The surface this binder covers is a patch of β-strands and an adjoining loop, with nonpolar side chains lying among lysines and asparagines. It belongs to a HigB family toxin from a type II toxin-antitoxin system of Acinetobacter bereziniae. Every structure and outcome described here, and so every statement about binding, is a computed prediction rather than a measurement.

The target sequence, possibly one domain of the protein: MKLMGLNCTSSLCNVGKKWISVFVSEVQQASWRRADDVLKAFPRLEPIENNLYKISILETNCYMVLKFNFENQIVLIKEIKSFH

The starting binder, a 64-residue miniprotein: PPNYYVANLGAITTRAGLERALAQLRALLEQVKRGSDEDDRAELIRVIRGDIEYVERRLAELDQ

Structure prediction before any mutation:
Amino acid sequence: MKLMGLNCTSSLCNVGKKWISVFVSEVQQASWRRADDVLKAFPRLEPIENNLYKISILETNCYMVLKFNFENQIVLIKEIKSFH
Amino acid sequence: PPNYYVANLGAITTRAGLERALAQLRALLEQVKRGSDEDDRAELIRVIRGDIEYVERRLAELDQ
Repeated sequence: MKLMGLNCTSSLCNVGKKWISVFVSEVQQASWRRADDVLKAFPRLEPIENNLYKISILETNCYMVLKFNFENQIVLIKEIKSFH
Repeated sequence: PPNYYVANLGAITTRAGLERALAQLRALLEQVKRGSDEDDRAELIRVIRGDIEYVERRLAELDQ
């Protein structure tokens, strides 16, 4: 899938940026066609609403909010938030 | 072909790379315009247009 919104990651620490780099690689190699495919590949994704998910960035206090558009094969990083 | 233009536009240093990214972004923009979800479509169009403007600016800088 095509990953967009990566500029949201510029404020992450080096550990977070390394995790994001692995996540980016996995998304770019994937051809998920529906939500079930995504959740099978990434069980840690927590659905918020239709095609909107959150996932923690391991070894950080941050999480991402992701929007999946399966029609166009796009994943948009909408925001990165901290737990505190 | 890989969709690297979306993941790391800032890392592209060559004119040929920027022109390839621009072509891919323009093709993606036209694909998204044909989408059926009006709210997703509008958001994606805004994001893609911003990336196109960024790449066009980078190409103009190479011409200086």

Two binder helices lie against the patch. Their L28, L44, V47 and I48 cover the target's M4, I74 and L76, while the binder's D40 and E43 pair with the target's K67 and K78. Each round mutates the baseline, the best design so far, and is judged against it.

Round 1 introduces D40P and L44H in helix 2, and the design ranks far lower. No reliable pose emerges. In the baseline, D40 forms a salt bridge with the target's K67 and a hydrogen bond to its N69, while L44 rests against target N69 and I74. Proline cannot make those polar bonds and histidine is a more polar cover for I74, so either could be responsible.

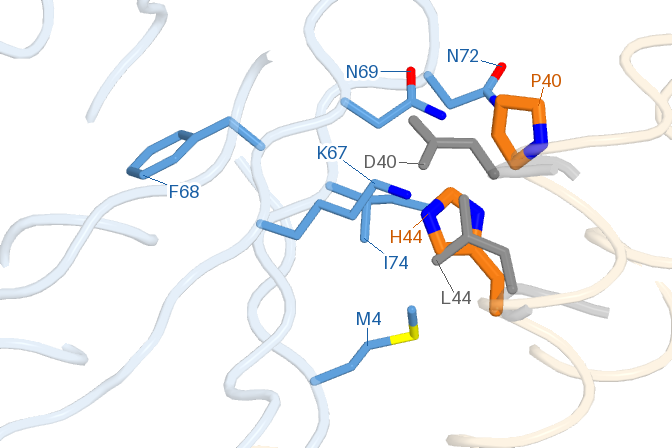
Binder mutations D40P and L44H near target K67, N69 and I74, with old side chains gray, new ones orange and target residues blue. Throughout, dashed lines are the polar contacts of just the one model drawn; the text goes by what most predictions agree on, which may be fewer bonds.

With G35S in the loop between the helices and E43K and L44K in helix 2, round 2 ranks far lower. The binder cannot be placed with confidence. G35 only grazes the target's E71, but E43 lies against target L76 and pairs with K78. Lysine at 43 probably turns attraction into repulsion, and at 44 it brings a charge to the target's nonpolar I74.

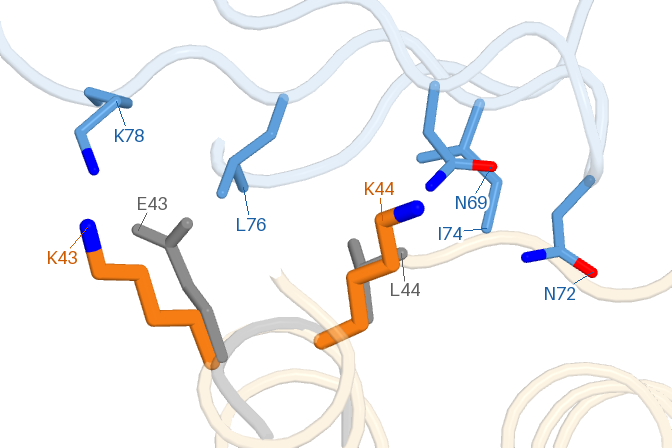
E43K and L44K laid onto the earlier pose, near target N69, I74, L76 and K78.

Round 3 combines V32H in helix 1 with D40Y and V47L in helix 2, and ranks far below the baseline. Its placement is uncertain. V32 had rested on the target's N72, and V47 on its M4 and L76. All three replacements are larger and may crowd the interface, and tyrosine also gives up the charge that paired with target K67.

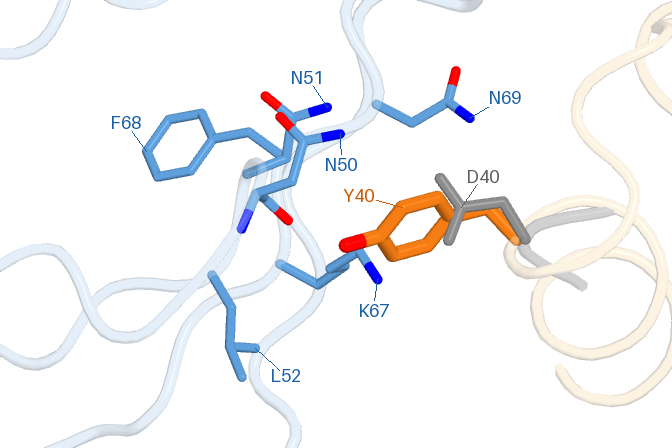
D40Y laid onto the earlier pose, near target K67, F68 and N69.

Round 4 places Y5W, V6I and A7P in the N-terminal loop. The design ranks far higher and becomes the baseline. Where Y5 only brushed the target's K2, W5 lies against K2 and M4, hydrogen-bonds to the backbone of target L3, and uses its own backbone to bond to target Q28. P7 settles onto the target's V24 and Q28, which alanine scarcely reached. Position 6 makes no lasting contact before or after. Tryptophan offers a broad ring with a hydrogen-bond donor, and proline restricts backbone motion, so together they plausibly anchor the loop, though their shares cannot be separated.

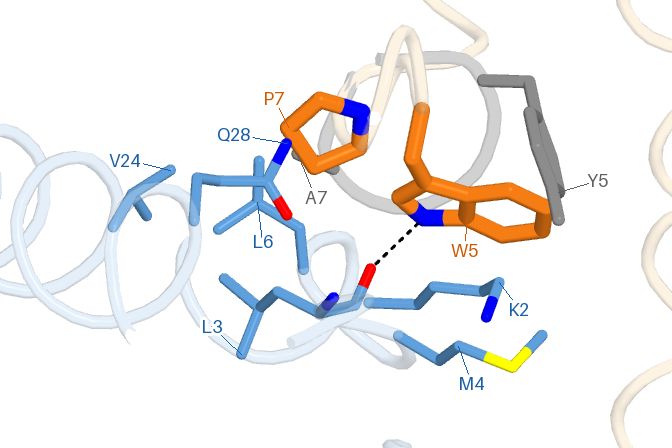
Y5W and A7P near target K2, L3, M4, V24 and Q28, with the old binder laid onto the new pose.

In round 5, V32L in helix 1 joins E43D and I48R in helix 2, and the result ranks far lower. There is no dependable pose. Leucine adds bulk beside the target's N72, aspartate shortens the reach toward its K78, and arginine puts a charge where I48 covered its M4. Any of these could spoil the fit.

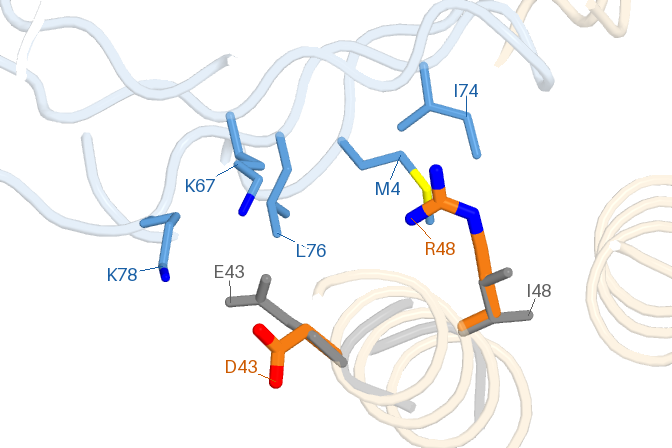
E43D and I48R laid onto the earlier pose, near target M4, L76 and K78.

Round 6, with P1S and P7A in the N-terminal loop and D51L in helix 2, ranks lower. The pose shifts. S1 just reaches the target's N7, L51 lies against target M4, which aspartate only skimmed, and V47 also gains contact with M4. However, A7 loses proline's hold on target V24 and Q28, W5 loses both hydrogen bonds, and the binder's N8 leaves target L6. The extra packing apparently does not make up for the loosened loop.

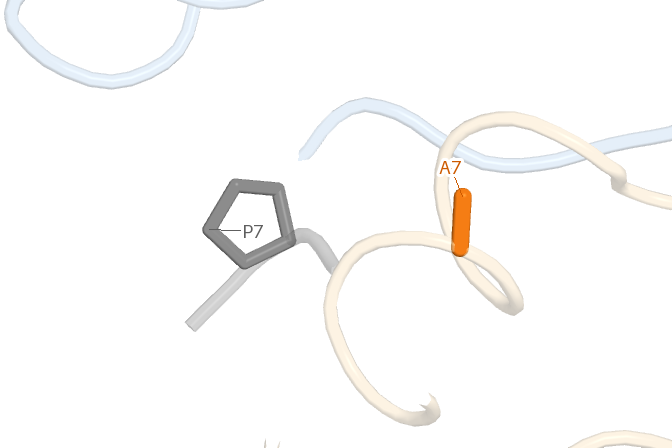
P7A, with the old binder laid onto the new pose and no target residue close enough to draw.

G35N in the connecting loop and I48R in helix 2 make up round 7, which ranks far lower. The prediction finds no convincing pose. Having now failed with different companions, arginine looks a poor cover for the target's M4, although losing glycine's flexibility near target E71 may also matter.

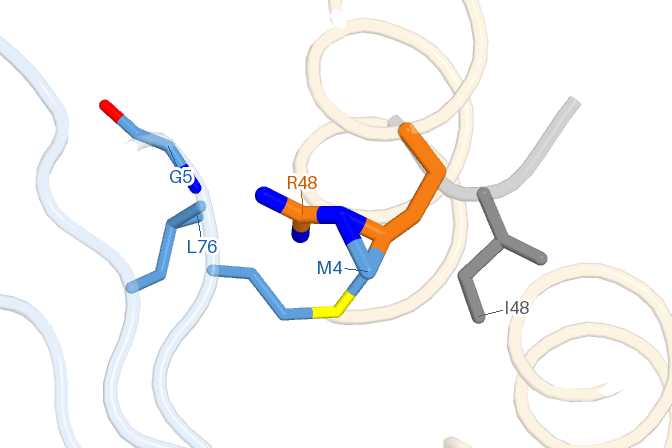
I48R near target M4, G5 and L76.

Round 8 changes helix 1 with Q31L and V32A and ranks far lower. The binder has no well-defined placement. Both original residues meet the target's N72, Q31 through a hydrogen bond and V32 through packing. Leucine's side chain cannot make that bond, and alanine offers less surface, so this contact is probably weakened twice over.

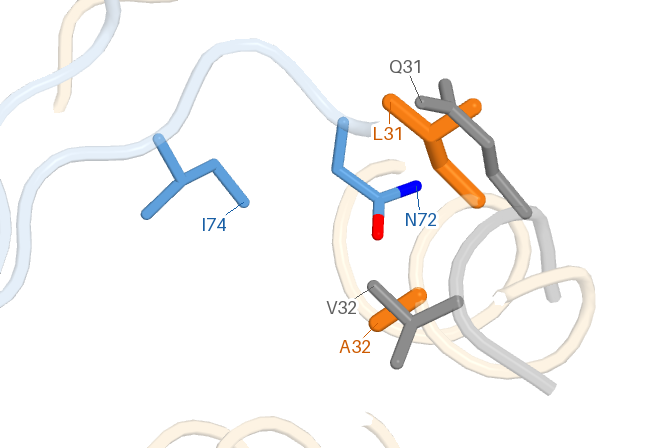
Q31L and V32A beside target N72 and I74.

L28I in helix 1 and D40Q in helix 2 leave round 9 ranking far lower. No trustworthy pose results. L28 fits against the target's K2, M4 and I74, and isoleucine, branching nearer the backbone, may fill that space poorly. Glutamine could still hydrogen-bond to target N69 but cannot form a salt bridge with K67.

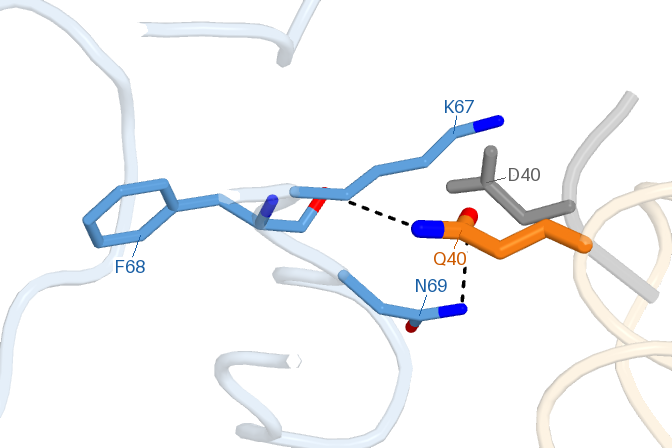
D40Q near target K67, F68 and N69.

Round 10 puts P1S and G10D in the N-terminal loop. This design ranks higher, and both mutations pass into the baseline. Neither position holds a steady contact with the target before or after, so the contacts do not explain the gain.

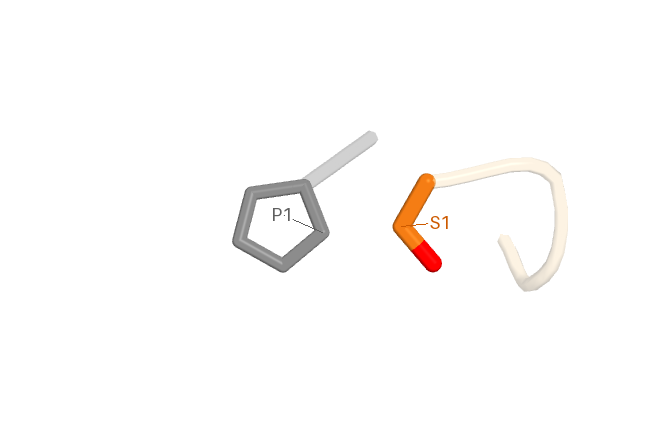
P1S, with no target residue close enough to draw.

Carrying E43Y and L44K in helix 2, round 11 ranks far lower. Its pose is unresolved. Tyrosine might cover the target's L76 and K78 as glutamate does, but it lacks the charge for the salt bridge to K78. Lysine again replaces the leucine against target N69 and I74, probably a poor setting for a charge.

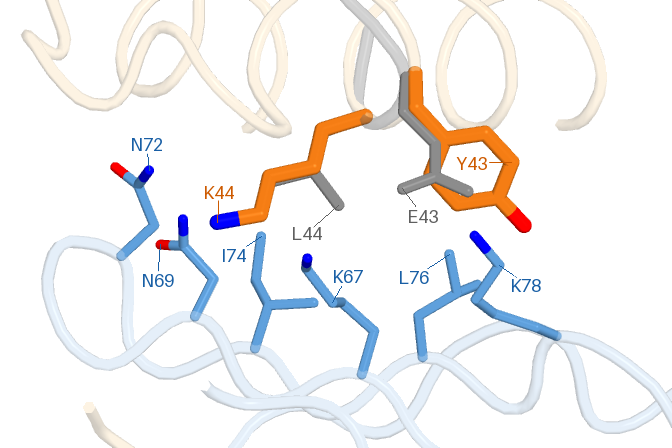
E43Y and L44K laid onto the earlier pose, near target N69, I74, L76 and K78.

Round 12 pairs Q31S in helix 1 with D51E in helix 2 and ranks lower. Serine keeps the hydrogen bond to the target's N72, while glutamate brushes target G5 as well as the M4 that aspartate grazed. These similar contacts leave the decline unexplained.

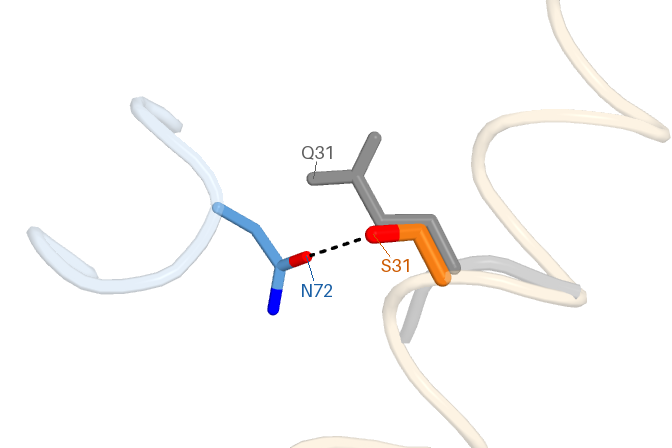
Q31S beside target N72.

E43D and V47I, both in helix 2, rank far lower in round 13. The binder's position becomes uncertain. Aspartate keeps the charge but may fall short of the target's K78, and isoleucine adds a carbon where valine meets target L76. Length and shape seem to matter here even when the chemistry is conserved.

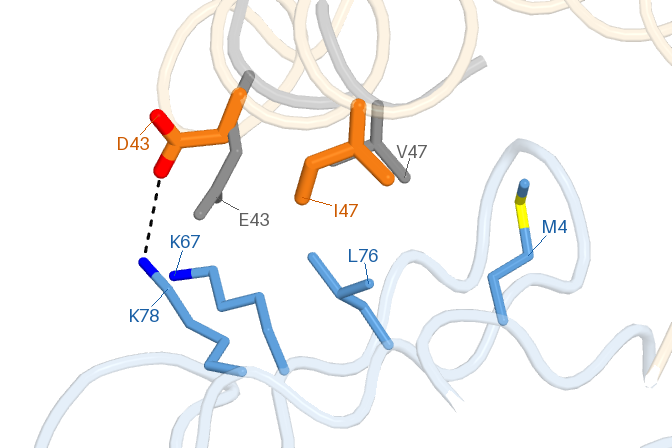
E43D and V47I near target M4, K67, L76 and K78.

Round 14 brings W5N to the N-terminal loop, L25F to helix 1 and V47F to helix 2, and ranks far lower. The binder moves. F25 lies against the target's M4, which leucine hardly met, and F47 covers target K78 as well as L76. The binder's E43 gains a salt bridge to target K67, and its D37 bonds to target N69 but approaches the like-charged E71. Meanwhile N5 merely rests on target Q28, without tryptophan's hydrogen bonds or its packing on target K2 and M4. The binder's P7 and N8 lose target Q28 and L6, respectively. As in round 6, added packing appears not to compensate for a weakened loop.

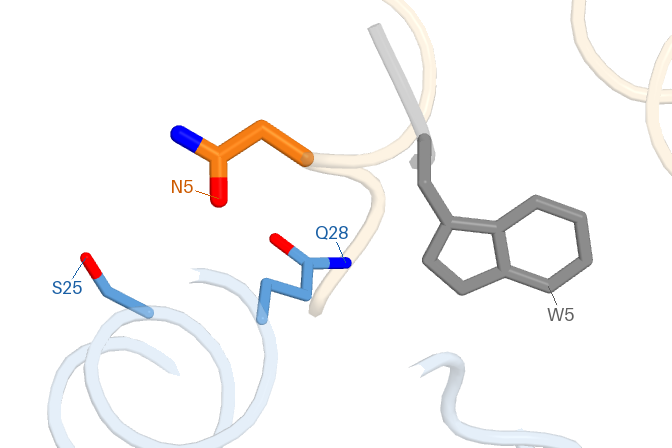
W5N near target S25 and Q28, with the old binder laid onto the new pose.

With W5F in the N-terminal loop and E43L and V47A in helix 2, round 15 ranks far lower. No credible pose is found. Phenylalanine is aromatic but has no ring NH to offer the backbone of target L3. Leucine forfeits the salt bridge to target K78, and alanine covers less of target L76. All three may contribute.

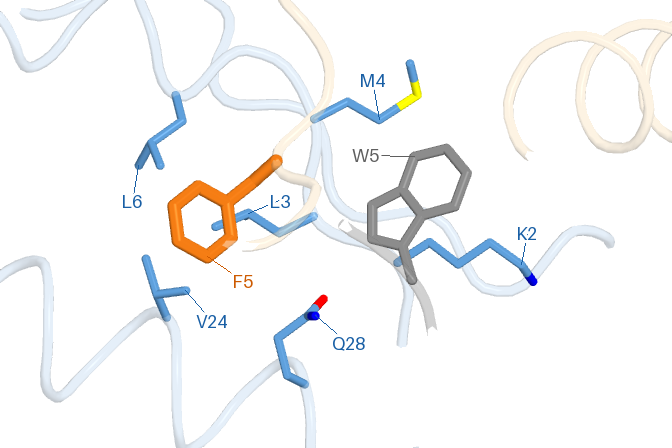
W5F laid onto the earlier pose, near target K2, L3, M4 and Q28.

Round 16 makes L28N and V32L in helix 1, and the design ranks far lower. Its placement is unreliable. Asparagine puts a polar amide where leucine covered the target's K2, M4 and I74, and the larger residue at 32 may again crowd target N72.

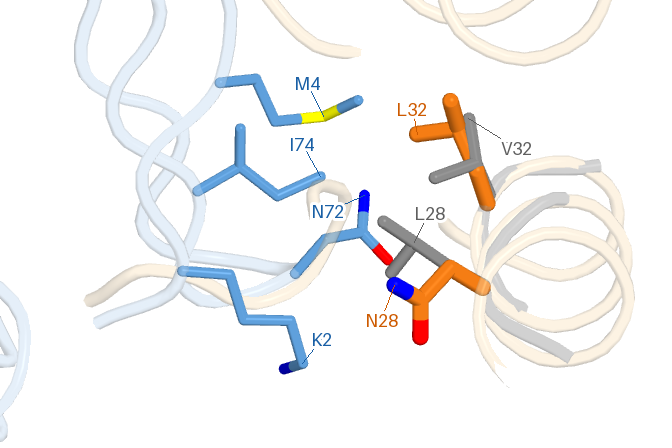
L28N and V32L laid onto the earlier pose, near target K2, M4, N72 and I74.

The best design is that of round 10, carrying P1S, Y5W, V6I, A7P and G10D. It ranks far higher than the start, and its interface is predicted with confidence.

Its sequence: SPNYWIPNLDAITTRAGLERALAQLRALLEQVKRGSDEDDRAELIRVIRGDIEYVERRLAELDQ

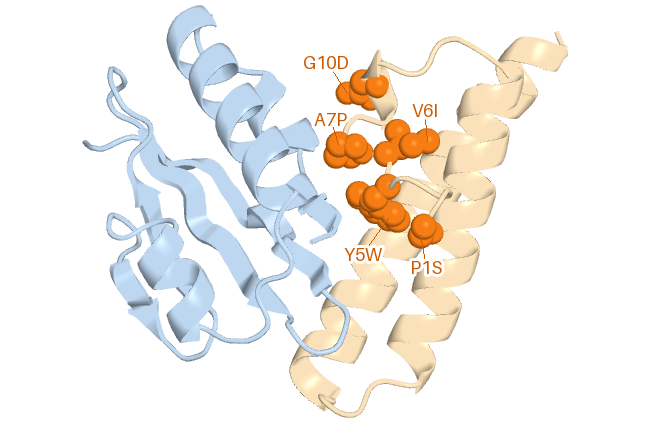
The whole final complex, with the target pale blue, the binder pale orange and side chains that differ from the start as orange spheres.

The predictions favor a binder that extends its helical interface with an anchored N-terminal loop. That loop wants tryptophan at 5, covering the target's K2 and M4 and bonding to its L3 and Q28, and proline at 7 against target V24 and Q28, with the binder's N8 resting on target L6. In the helices, the favored nonpolar residues are leucines at 28 and 44, valine at 47 and isoleucine at 48, over the target's M4, I74 and L76. Around them, aspartate at 40 and glutamate at 43 answer the target's K67 and K78, the binder's Q31 and V32 hold target N72, and its S36 hydrogen-bonds to target E71.

Because mutations always came in groups, these preferences are inferences. They argue against placing polar or charged side chains on the nonpolar patch, removing or shortening the acids that face the lysines, resizing the valines at 32 and 47, and trading the loop's contacts for more packing along the helices.